Interviewer: What is the target?

Designer: A protein-glutamate O-methyltransferase from Carboxydothermus, or possibly one domain of it.

Interviewer: The target sequence is MNFAEFKAEVYKRYGIDLNQYKENQVQRRLNLFLEKSGLKDFGNLLLAMDKDSKMFEKFIDTLTINVTEFFRDPKIFFKLYEKYLPEFKGKGNLKIWSAGCSTGAEPYSVAIFLEELGFKNYRLDASDLDENILKAAREGKFGPEALKNVPREWITKYFDREGEVYQVKAALRQKVNFKRQNLLKDSFDKGYHLILCRNVIIYFTKEAQDGLYRKFSESLAPQGILFIGGSEVIFNPEKYRLIRLEPCFYRRLG

The starting design, a 66-residue minibinder, is GFREMRRLFEQYIEQIEDEKMRRFLREVDRMVREMDDDELAARLILGAMRNLDEIDEEFLERLRRQ

Predicted structure:
């Protein structure tokens, strides 16, 4: 089974469209996965995924970025706290979406900001394709390296420690609504004041990125903010009714 | 290093004939100059080059070696 045939079967059986990924990058990662798994080819991988849900979960993990770091790129991430989240105070219930949330460090980082800024009523959605990582994200357990950018006082305030394991406190964990979502297939909810989609879309084709930026803009409320990763720069944001405010931050017009 | 990467990027921008592309890259350059994070700034320059309609792979590789 060649890679093109494999992609067609994965779409048919699981609804995952690998043609919307940059082919060289996804094929390289899957070839490494075959080697680590002791599988000879994509045909054997397809058979293994059909027979073993754990193998399918490992395949999904290969397609996703599993970053475990609170406040990733802290100088730019803290601009949410200093500049953008304060803009929403007094303007009704805040609705936020962490798209491609991985281990949960990103949505929990946002939740910490919201608590520190005194937001009383907010909805924080967090989604990922990888159900395995979402199970871990809901538990909110992290090693010390994941917390390297977290101010010491916030570690004490928002985490319980047992040995080298830091667990996000239950009160904070309850603030995040984790769900499985396929960004390339599923429809999006609307009315978000802030959408984070960081370090996810760099693996998609330009055509897939174009579709996603349109859907994100439609999901934002007027004047809502799109926060993307440091390796992601939208060439023509006005095409999506977005304006670039500064590195990584875009605002929806109208 | 990053200083040389930025110098090369500035020179490249002046060679661009497409006004929209030149304006975009100048905006990226301006934003990068104001950043206090050279690693993130370098990633933004590379990301901007990768998001052009036609990617100059030779120049992109030259930037990466900085």
């Amino acid at each position: 089974m060649n890679f093109a045939e494999f992609k067609a079967e994965v779409y048919k059986r699981y609804g995952i469209d690998l043609n919307q990924y940059k082919e060289n990058q996804v094929q390289r990662r899957l070839n490494l996965f075959l080697e680590k798994s002791g599988l000879k080819d994509f045909g054997n991988l397809l058979l293994a995924m059909d027979k073993d849900s754990k193998m399918f979960e490992k395949f999904i993990d290969t397609l996703t970025i599993n970053v475990t770091e609170f406040f990733r790129d802290p100088k730019i991430f803290f601009k949410l706290y200093e500049k953008y989240l304060p803009e929403f105070k007094g303007k009704g219930n805040l609705k936020i979406w962490s798209a491609g949330c991985s281990t949960g460090a990103e949505p929990y980082s946002v939740a910490i900001f919201l608590e520190e800024l005194g937001f009383k009523n907010y909805r924080l959605d967090a989604s990922d394709l990888d159900e395995n990582i979402l199970k871990a994200a809901r538990e909110g357990k992290f090693g010390p390296e994941a917390l390297k950018n977290v101010p010491r006082e916030w570690i004490t305030k928002y985490f319980d420690r047992e040995g080298e394991v830091y667990q996000v406190k239950a009160a904070l964990r309850q603030k995040v609504n984790f769900k499985r979502q396929n960004l390339l297939k599923d429809s999006f909810d609307k009315g978000y004041h802030l959408i984070l989609c960081r370090n996810v879309i760099i693996y998609f084709t330009k055509e897939a990125q174009d579709g996603l930026y349109r859907k994100f803009s439609e999901s934002l409320a007027p004047q809502g903010i799109l926060f993307i990763g440091g390796s992601e720069v939208i060439f023509n944001p006005e095409k999506y009714r977005l304006i670039r405010l500064e590195p990584c931050f875009y605002r929806r017009l109208g | 290093g990053f200083r040389e990467m930025r110098r090369l990027f500035e020179q490249y921008i002046e060679q661009i004939e497409d006004e929209k592309m030149r304006r975009f890259l100048r905006e990226v350059d301006r934003m990068v100059r104001e950043m206090d994070d050279d690693e993130l700034a370098a990633r933004l320059i590379l990301g901007a080059m990768r998001n052009l309609d036609e990617i100059d792979e030779e120049f992109l590789e030259r930037l990466r070696r900085q």

Where is the site?

Designer: It centres on target loops carrying Gly230, Val233, Phe235 and Pro247, with Ile76 nearby and the charged Asp73, Lys75, Lys206, Arg244 and Glu246 around them. Every structure and change in binding here is computed, not measured.

Interviewer: Each round modifies the baseline, the best design so far. We begin with M31W/L52W. Met31, in the binder's second helix, rests on the target's Arg244, Glu246 and Pro247. Leu52, in a loop, touches target Phe235 and hydrogen-bonds through its backbone to Lys206. Does the pair compromise binding?

Designer: No, it is predicted to roughly match the baseline, which stays. Trp31 keeps the same partners, while Trp52 makes no steady contact. Binder Met21 now reaches target Phe235, and binder Asp53 pairs with Lys206, perhaps offsetting that loss.

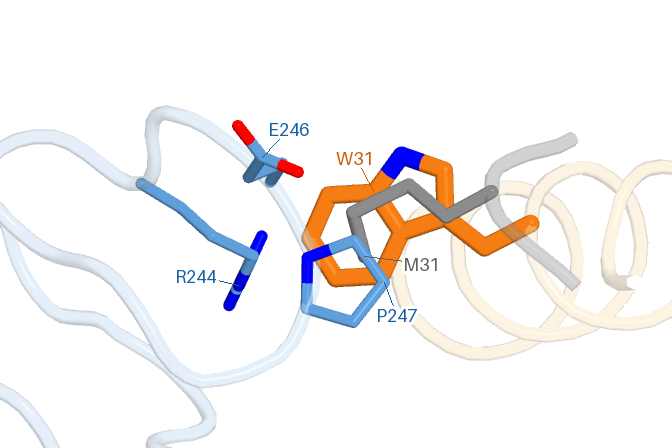
M31W beside target Arg244, Glu246 and Pro247, with the old side chain gray, the new one orange and target residues blue. Only one of the repeated predictions is pictured each time, with dashes for its possible hydrogen bonds; the text counts only contacts that most of the models share.

Interviewer: Next is R43A/A48F, in the binder's third helix. Arg43 forms a salt bridge with target Asp73, though it lies near the like-charged Arg72, and Ala48 touches target Val233. What is your estimate?

Designer: Binding weakens greatly, by this estimate, and no reliable pose emerges. Losing the salt bridge or crowding Val233 could each be responsible.

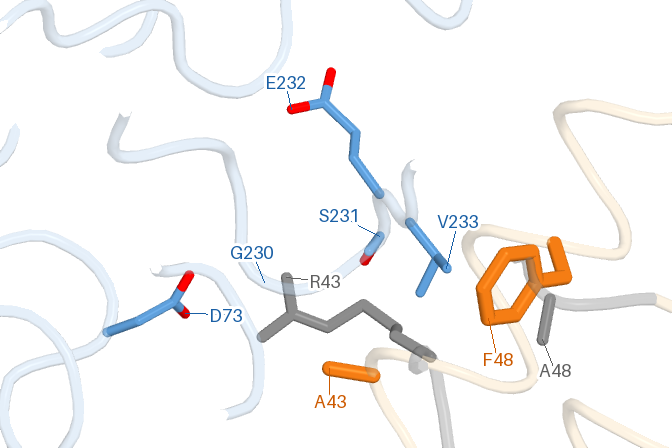
R43A/A48F with target Asp73 and Gly230 through Val233.

Interviewer: With R43Y/A48W at those same positions, is binding tighter or looser?

Designer: Looser than the baseline in the prediction, again with an uncertain placement. Both pairs remove a positive charge and replace a methyl group with a large ring, so I cannot separate the causes.

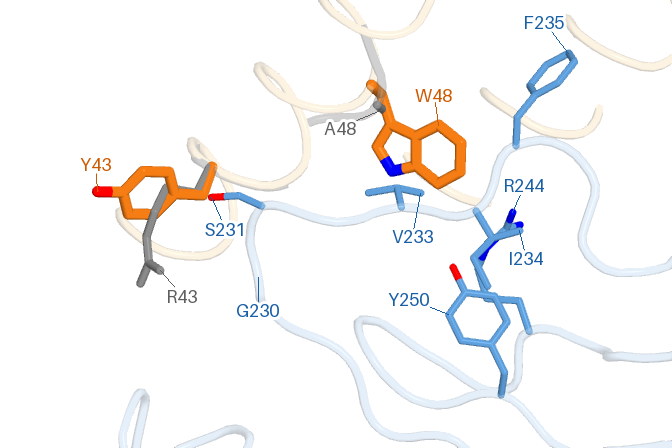
R43Y/A48W overlaid on the baseline pose, near target Gly230, Val233, Phe235 and Arg244.

Interviewer: Does M31K, at the methionine lying across target Arg244, Glu246 and Pro247, compromise binding?

Designer: Yes, severely, according to the model, which finds no convincing pose. Lysine might have paired with Glu246, but its charge would also neighbour Arg244. Since tryptophan is tolerated here, charge seems a likelier problem than size.

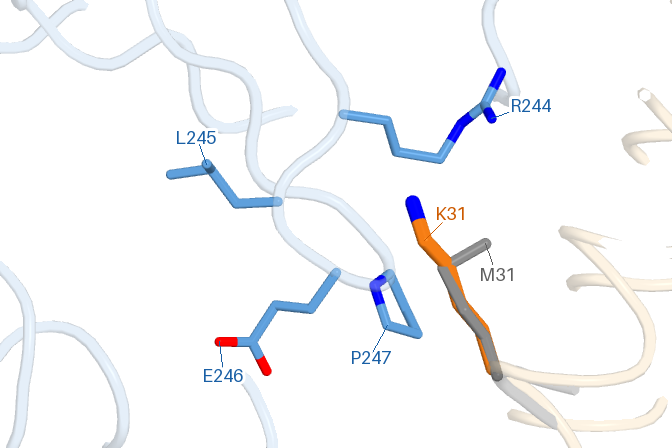
M31K overlaid on the baseline pose, with target Arg244 through Pro247.

Interviewer: K20M/E27K changes the binder's second helix. Lys20 touches target Asn236, and Glu27 lies against target Arg244 in a salt bridge. Does this strengthen, weaken or preserve binding?

Designer: It sharply weakens predicted binding, leaving the pose unresolved. Reversing the charge opposite Arg244 plausibly turns attraction into repulsion, although K20M may contribute.

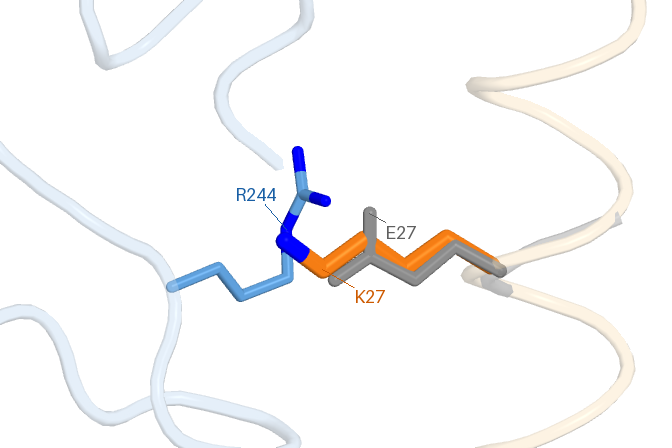
E27K overlaid on the baseline pose, with target Arg244.

Interviewer: L52Q replaces the loop leucine that meets target Phe235 and Lys206. Tighter or looser?

Designer: Looser, the model says, with no dependable pose. Glutamine retains the backbone that bonds to Lys206, so its polar side chain may be the trouble. Yet Trp52 loses its contacts in a design that holds level, so packing on Phe235 is not the whole explanation.

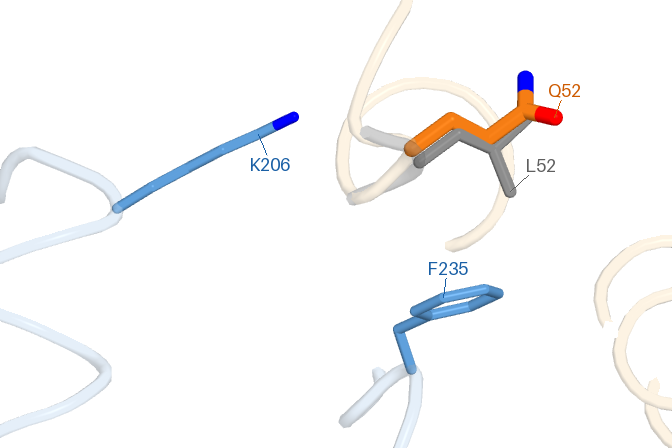
L52Q overlaid on the baseline pose, with target Lys206 and Phe235.

Interviewer: Now F24W/D37V. Phe24, in the binder's second helix, sits against target Val233, Phe235 and Arg244, while the loop residue Asp37 touches target Lys75. Is binding compromised?

Designer: Yes, the predicted loss is large, and the binder has no clear placement. Tryptophan may be too big for that space, or valine may forfeit a useful negative charge near Lys75.

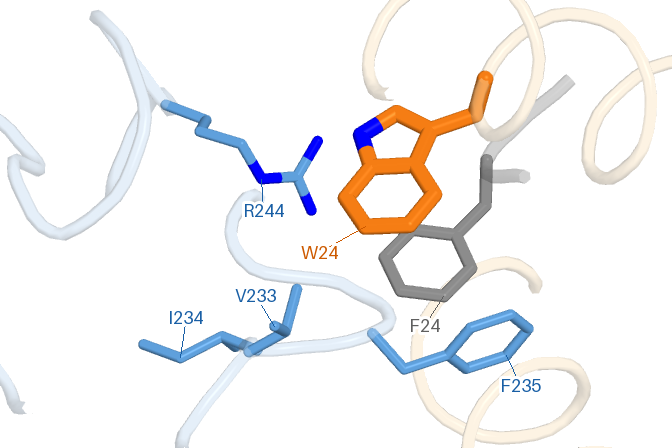
F24W overlaid on the baseline pose, with target Val233, Ile234, Phe235 and Arg244.

Interviewer: What is your estimate for M21S/L40F? Met21, in the binder's second helix, only grazes target Phe235, and Leu40, in the third, contacts target Ile76.

Designer: Binding strengthens greatly, by this estimate, and this becomes the baseline. Ser21 remains marginal, but Phe40 spans target Asp73, Ile76, Gly230 and Cys248. Binder Phe24 also gains Ile234, Leu44 gains Val233, and Asn51 bonds to the backbone of Ser231. Binder Asp36 loses its backbone bond to Lys75, and Ala48 leaves Val233. I suspect the ring fills space that leucine left empty, though neither swap is tested alone.

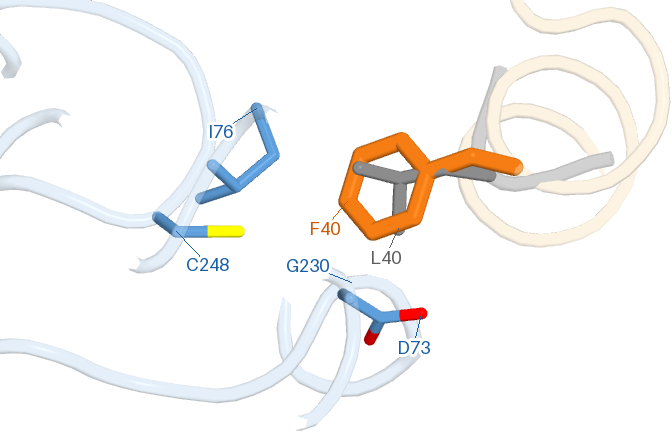
L40F with target Asp73, Ile76, Gly230 and Cys248.

Interviewer: Binder Met31 still covers target Arg244, Glu246 and Pro247. Does M31R bind more tightly or more loosely?

Designer: Far more loosely in the model, without a trustworthy pose. Arginine echoes lysine, supporting the inference that this spot suits an uncharged, hydrophobic side chain better than a positive one.

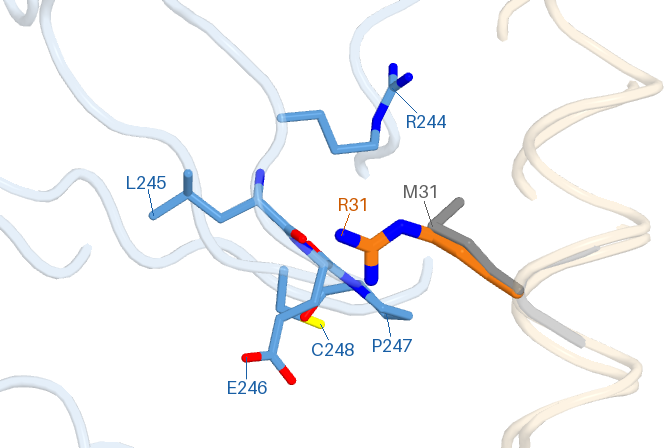
M31R overlaid on the baseline pose, with target Arg244 through Cys248.

Interviewer: In F24D/I55D, binder Phe24 starts against target Val233, Ile234, Phe235 and Arg244, and the loop residue Ile55 against target Lys206. Do the aspartates compromise binding?

Designer: Yes, heavily, as computed. Asp24 keeps only Phe235, and Asp55 has no stable partner. Other contacts rearrange: binder Val28 and Asn51 reach Phe235, while Glu27 stops packing against Arg244 and Leu44 leaves Gly230. Nearby positive charges apparently cannot repay the lost hydrophobic surface.

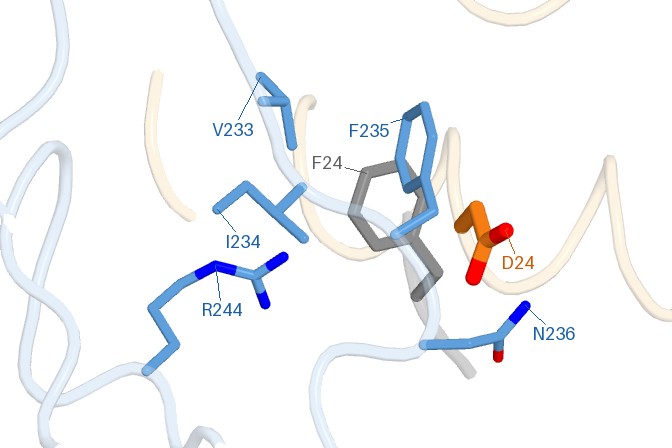
F24D with target Val233 through Asn236 and Arg244.

Interviewer: E27Q alters the binder glutamate that is salt-bridged to target Arg244. Stronger, weaker or unchanged?

Designer: Weaker, by this estimate. Gln27 still hydrogen-bonds to Arg244, but the salt bridge and packing are gone. The two side chains are nearly the same shape, so the negative charge itself probably matters.

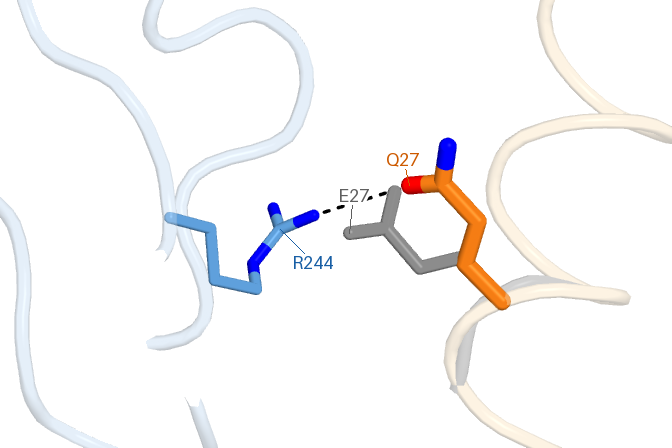
E27Q with target Arg244.

Interviewer: Leu44, in the binder's third helix, contacts target Gly230, Val233 and Pro247. Is L44S tighter or looser?

Designer: Looser, in the prediction. Ser44 retains only Gly230, and the binder shifts. Its Phe24 leaves target Ile234 and Phe235, while its Glu27 and Val28 move onto Val233. A small polar residue probably leaves this hydrophobic patch underfilled.

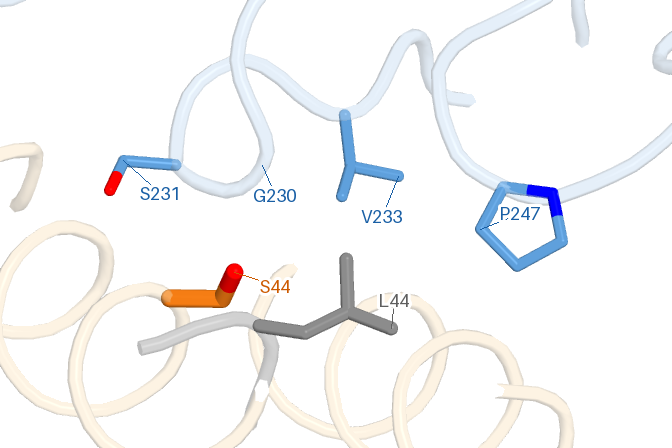
L44S with target Gly230, Ser231, Val233 and Pro247.

Interviewer: V28A/E54P involves two light contacts. Val28, in the binder's second helix, brushes target Val233, and Glu54, in a loop, brushes target Lys206. Does it compromise binding?

Designer: Yes, the modelled drop is large, with no settled pose. Such slight contacts do not explain it. Alanine might loosen the binder's own core, or proline might distort its loop.

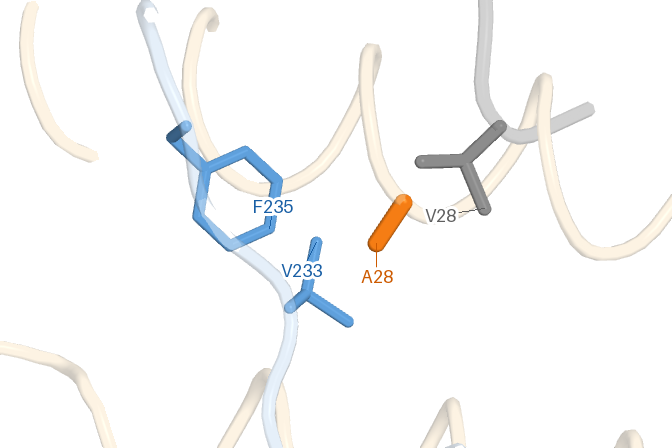
V28A with target Val233 and Phe235.

Interviewer: And your estimate for N51L/L52D? Asn51, in the binder's third helix, touches target Val233 and hydrogen-bonds to the backbone of both Ser231 and Val233. Leu52 still meets target Phe235 and Lys206.

Designer: Much weaker, by this estimate, and the placement is uncertain. A leucine side chain cannot make those hydrogen bonds, and aspartate brings a charge toward Phe235. Either could be costly.

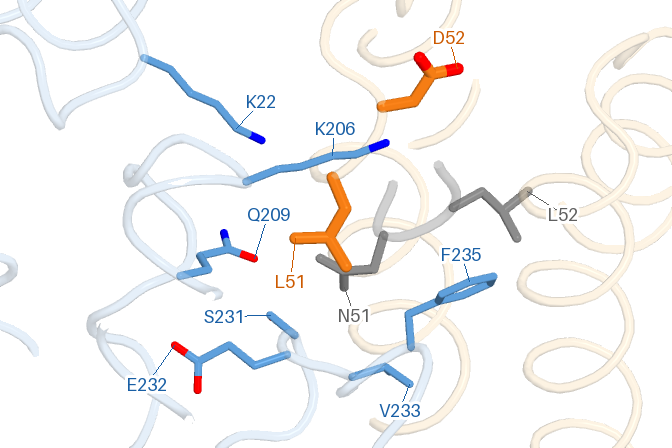
N51L/L52D with target residues including Lys206, Ser231, Val233 and Phe235.

Interviewer: L44F returns to the binder leucine on target Gly230, Val233 and Pro247. Tighter or looser?

Designer: Tighter, the model predicts, making it the new baseline. Phe44 keeps the same partners, while binder Asp36 packs against target Lys75 and Ala48 regains Val233. With serine worse and phenylalanine better, fuller coverage of this patch is the likely benefit. Glycine has no side chain, so a flat ring can lie close to it.

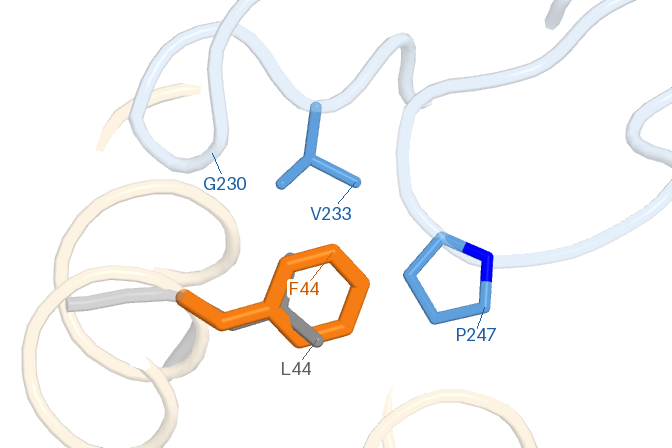
L44F with target Gly230, Val233 and Pro247.

Interviewer: In M35L/F44Y, the binder's loop residue Met35 touches target Pro247, and Phe44 covers the patch just described. Does the pair compromise binding?

Designer: No, it is a predicted improvement, and both swaps carry forward. Leu35 and Tyr44 keep their predecessors' partners, and binder Asp36 recovers its backbone bond to target Lys75. The contacts change too little to explain the gain clearly or to credit either swap.

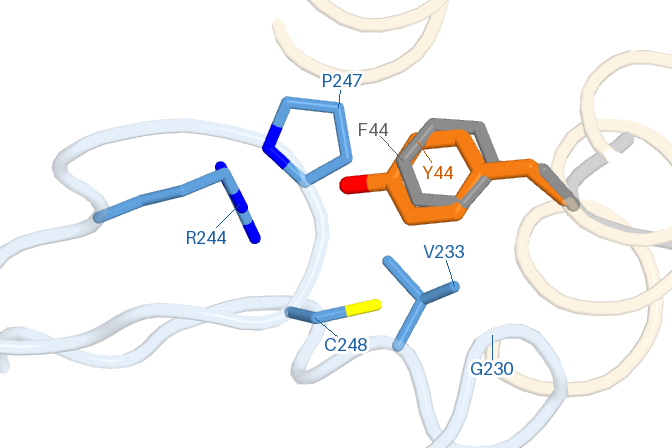
F44Y with target Gly230, Val233, Arg244, Pro247 and Cys248.

Interviewer: Which design is best overall?

Designer: The one carrying M21S/M35L/L40F/L44Y, with a confidently modelled interface and far better predicted binding than the start.

Its sequence is GFREMRRLFEQYIEQIEDEKSRRFLREVDRMVRELDDDEFAARYILGAMRNLDEIDEEFLERLRRQ

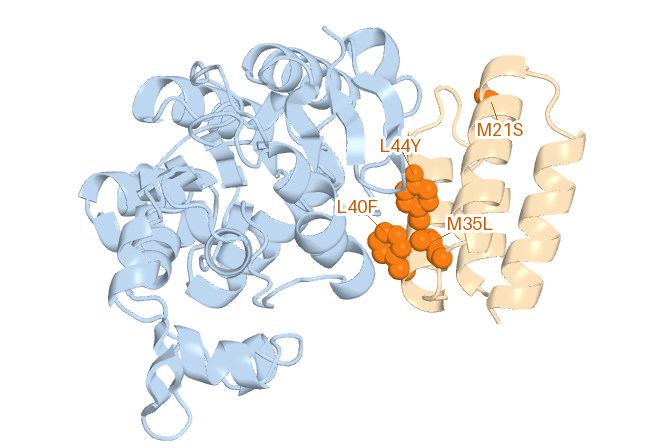
The final complex, with the target pale blue, the binder pale orange and side chains that differ from the start as orange spheres.

Interviewer: So what does this target want from a binder?

Designer: The predictions favor aromatic rings over its hydrophobic patches: binder Phe40 by Ile76 and Cys248, tyrosine or phenylalanine at 44 over Gly230, Val233 and Pro247, and Phe24 by Val233 and Phe235. They also favor hydrophobic side chains at binder positions 31 and 35 against target Pro247, and at 52 near Phe235.

Around that core, the best design pairs binder Glu27 with target Arg244, Asp36 with Lys75 and Arg43 with Asp73, while binder Asn51 bonds to the backbone of Ser231. Of these, only Glu27 is tested alone.

The clearest things to avoid in the binder are a positive charge at 31, loss of the negative charge at 27, a small polar residue at 44 and glutamine at 52. Large rings at 48, tryptophan or aspartate at 24, leucine at 51 and proline at 54 also look unfavorable in the predictions, but each comes with a second swap, so those warnings are less certain.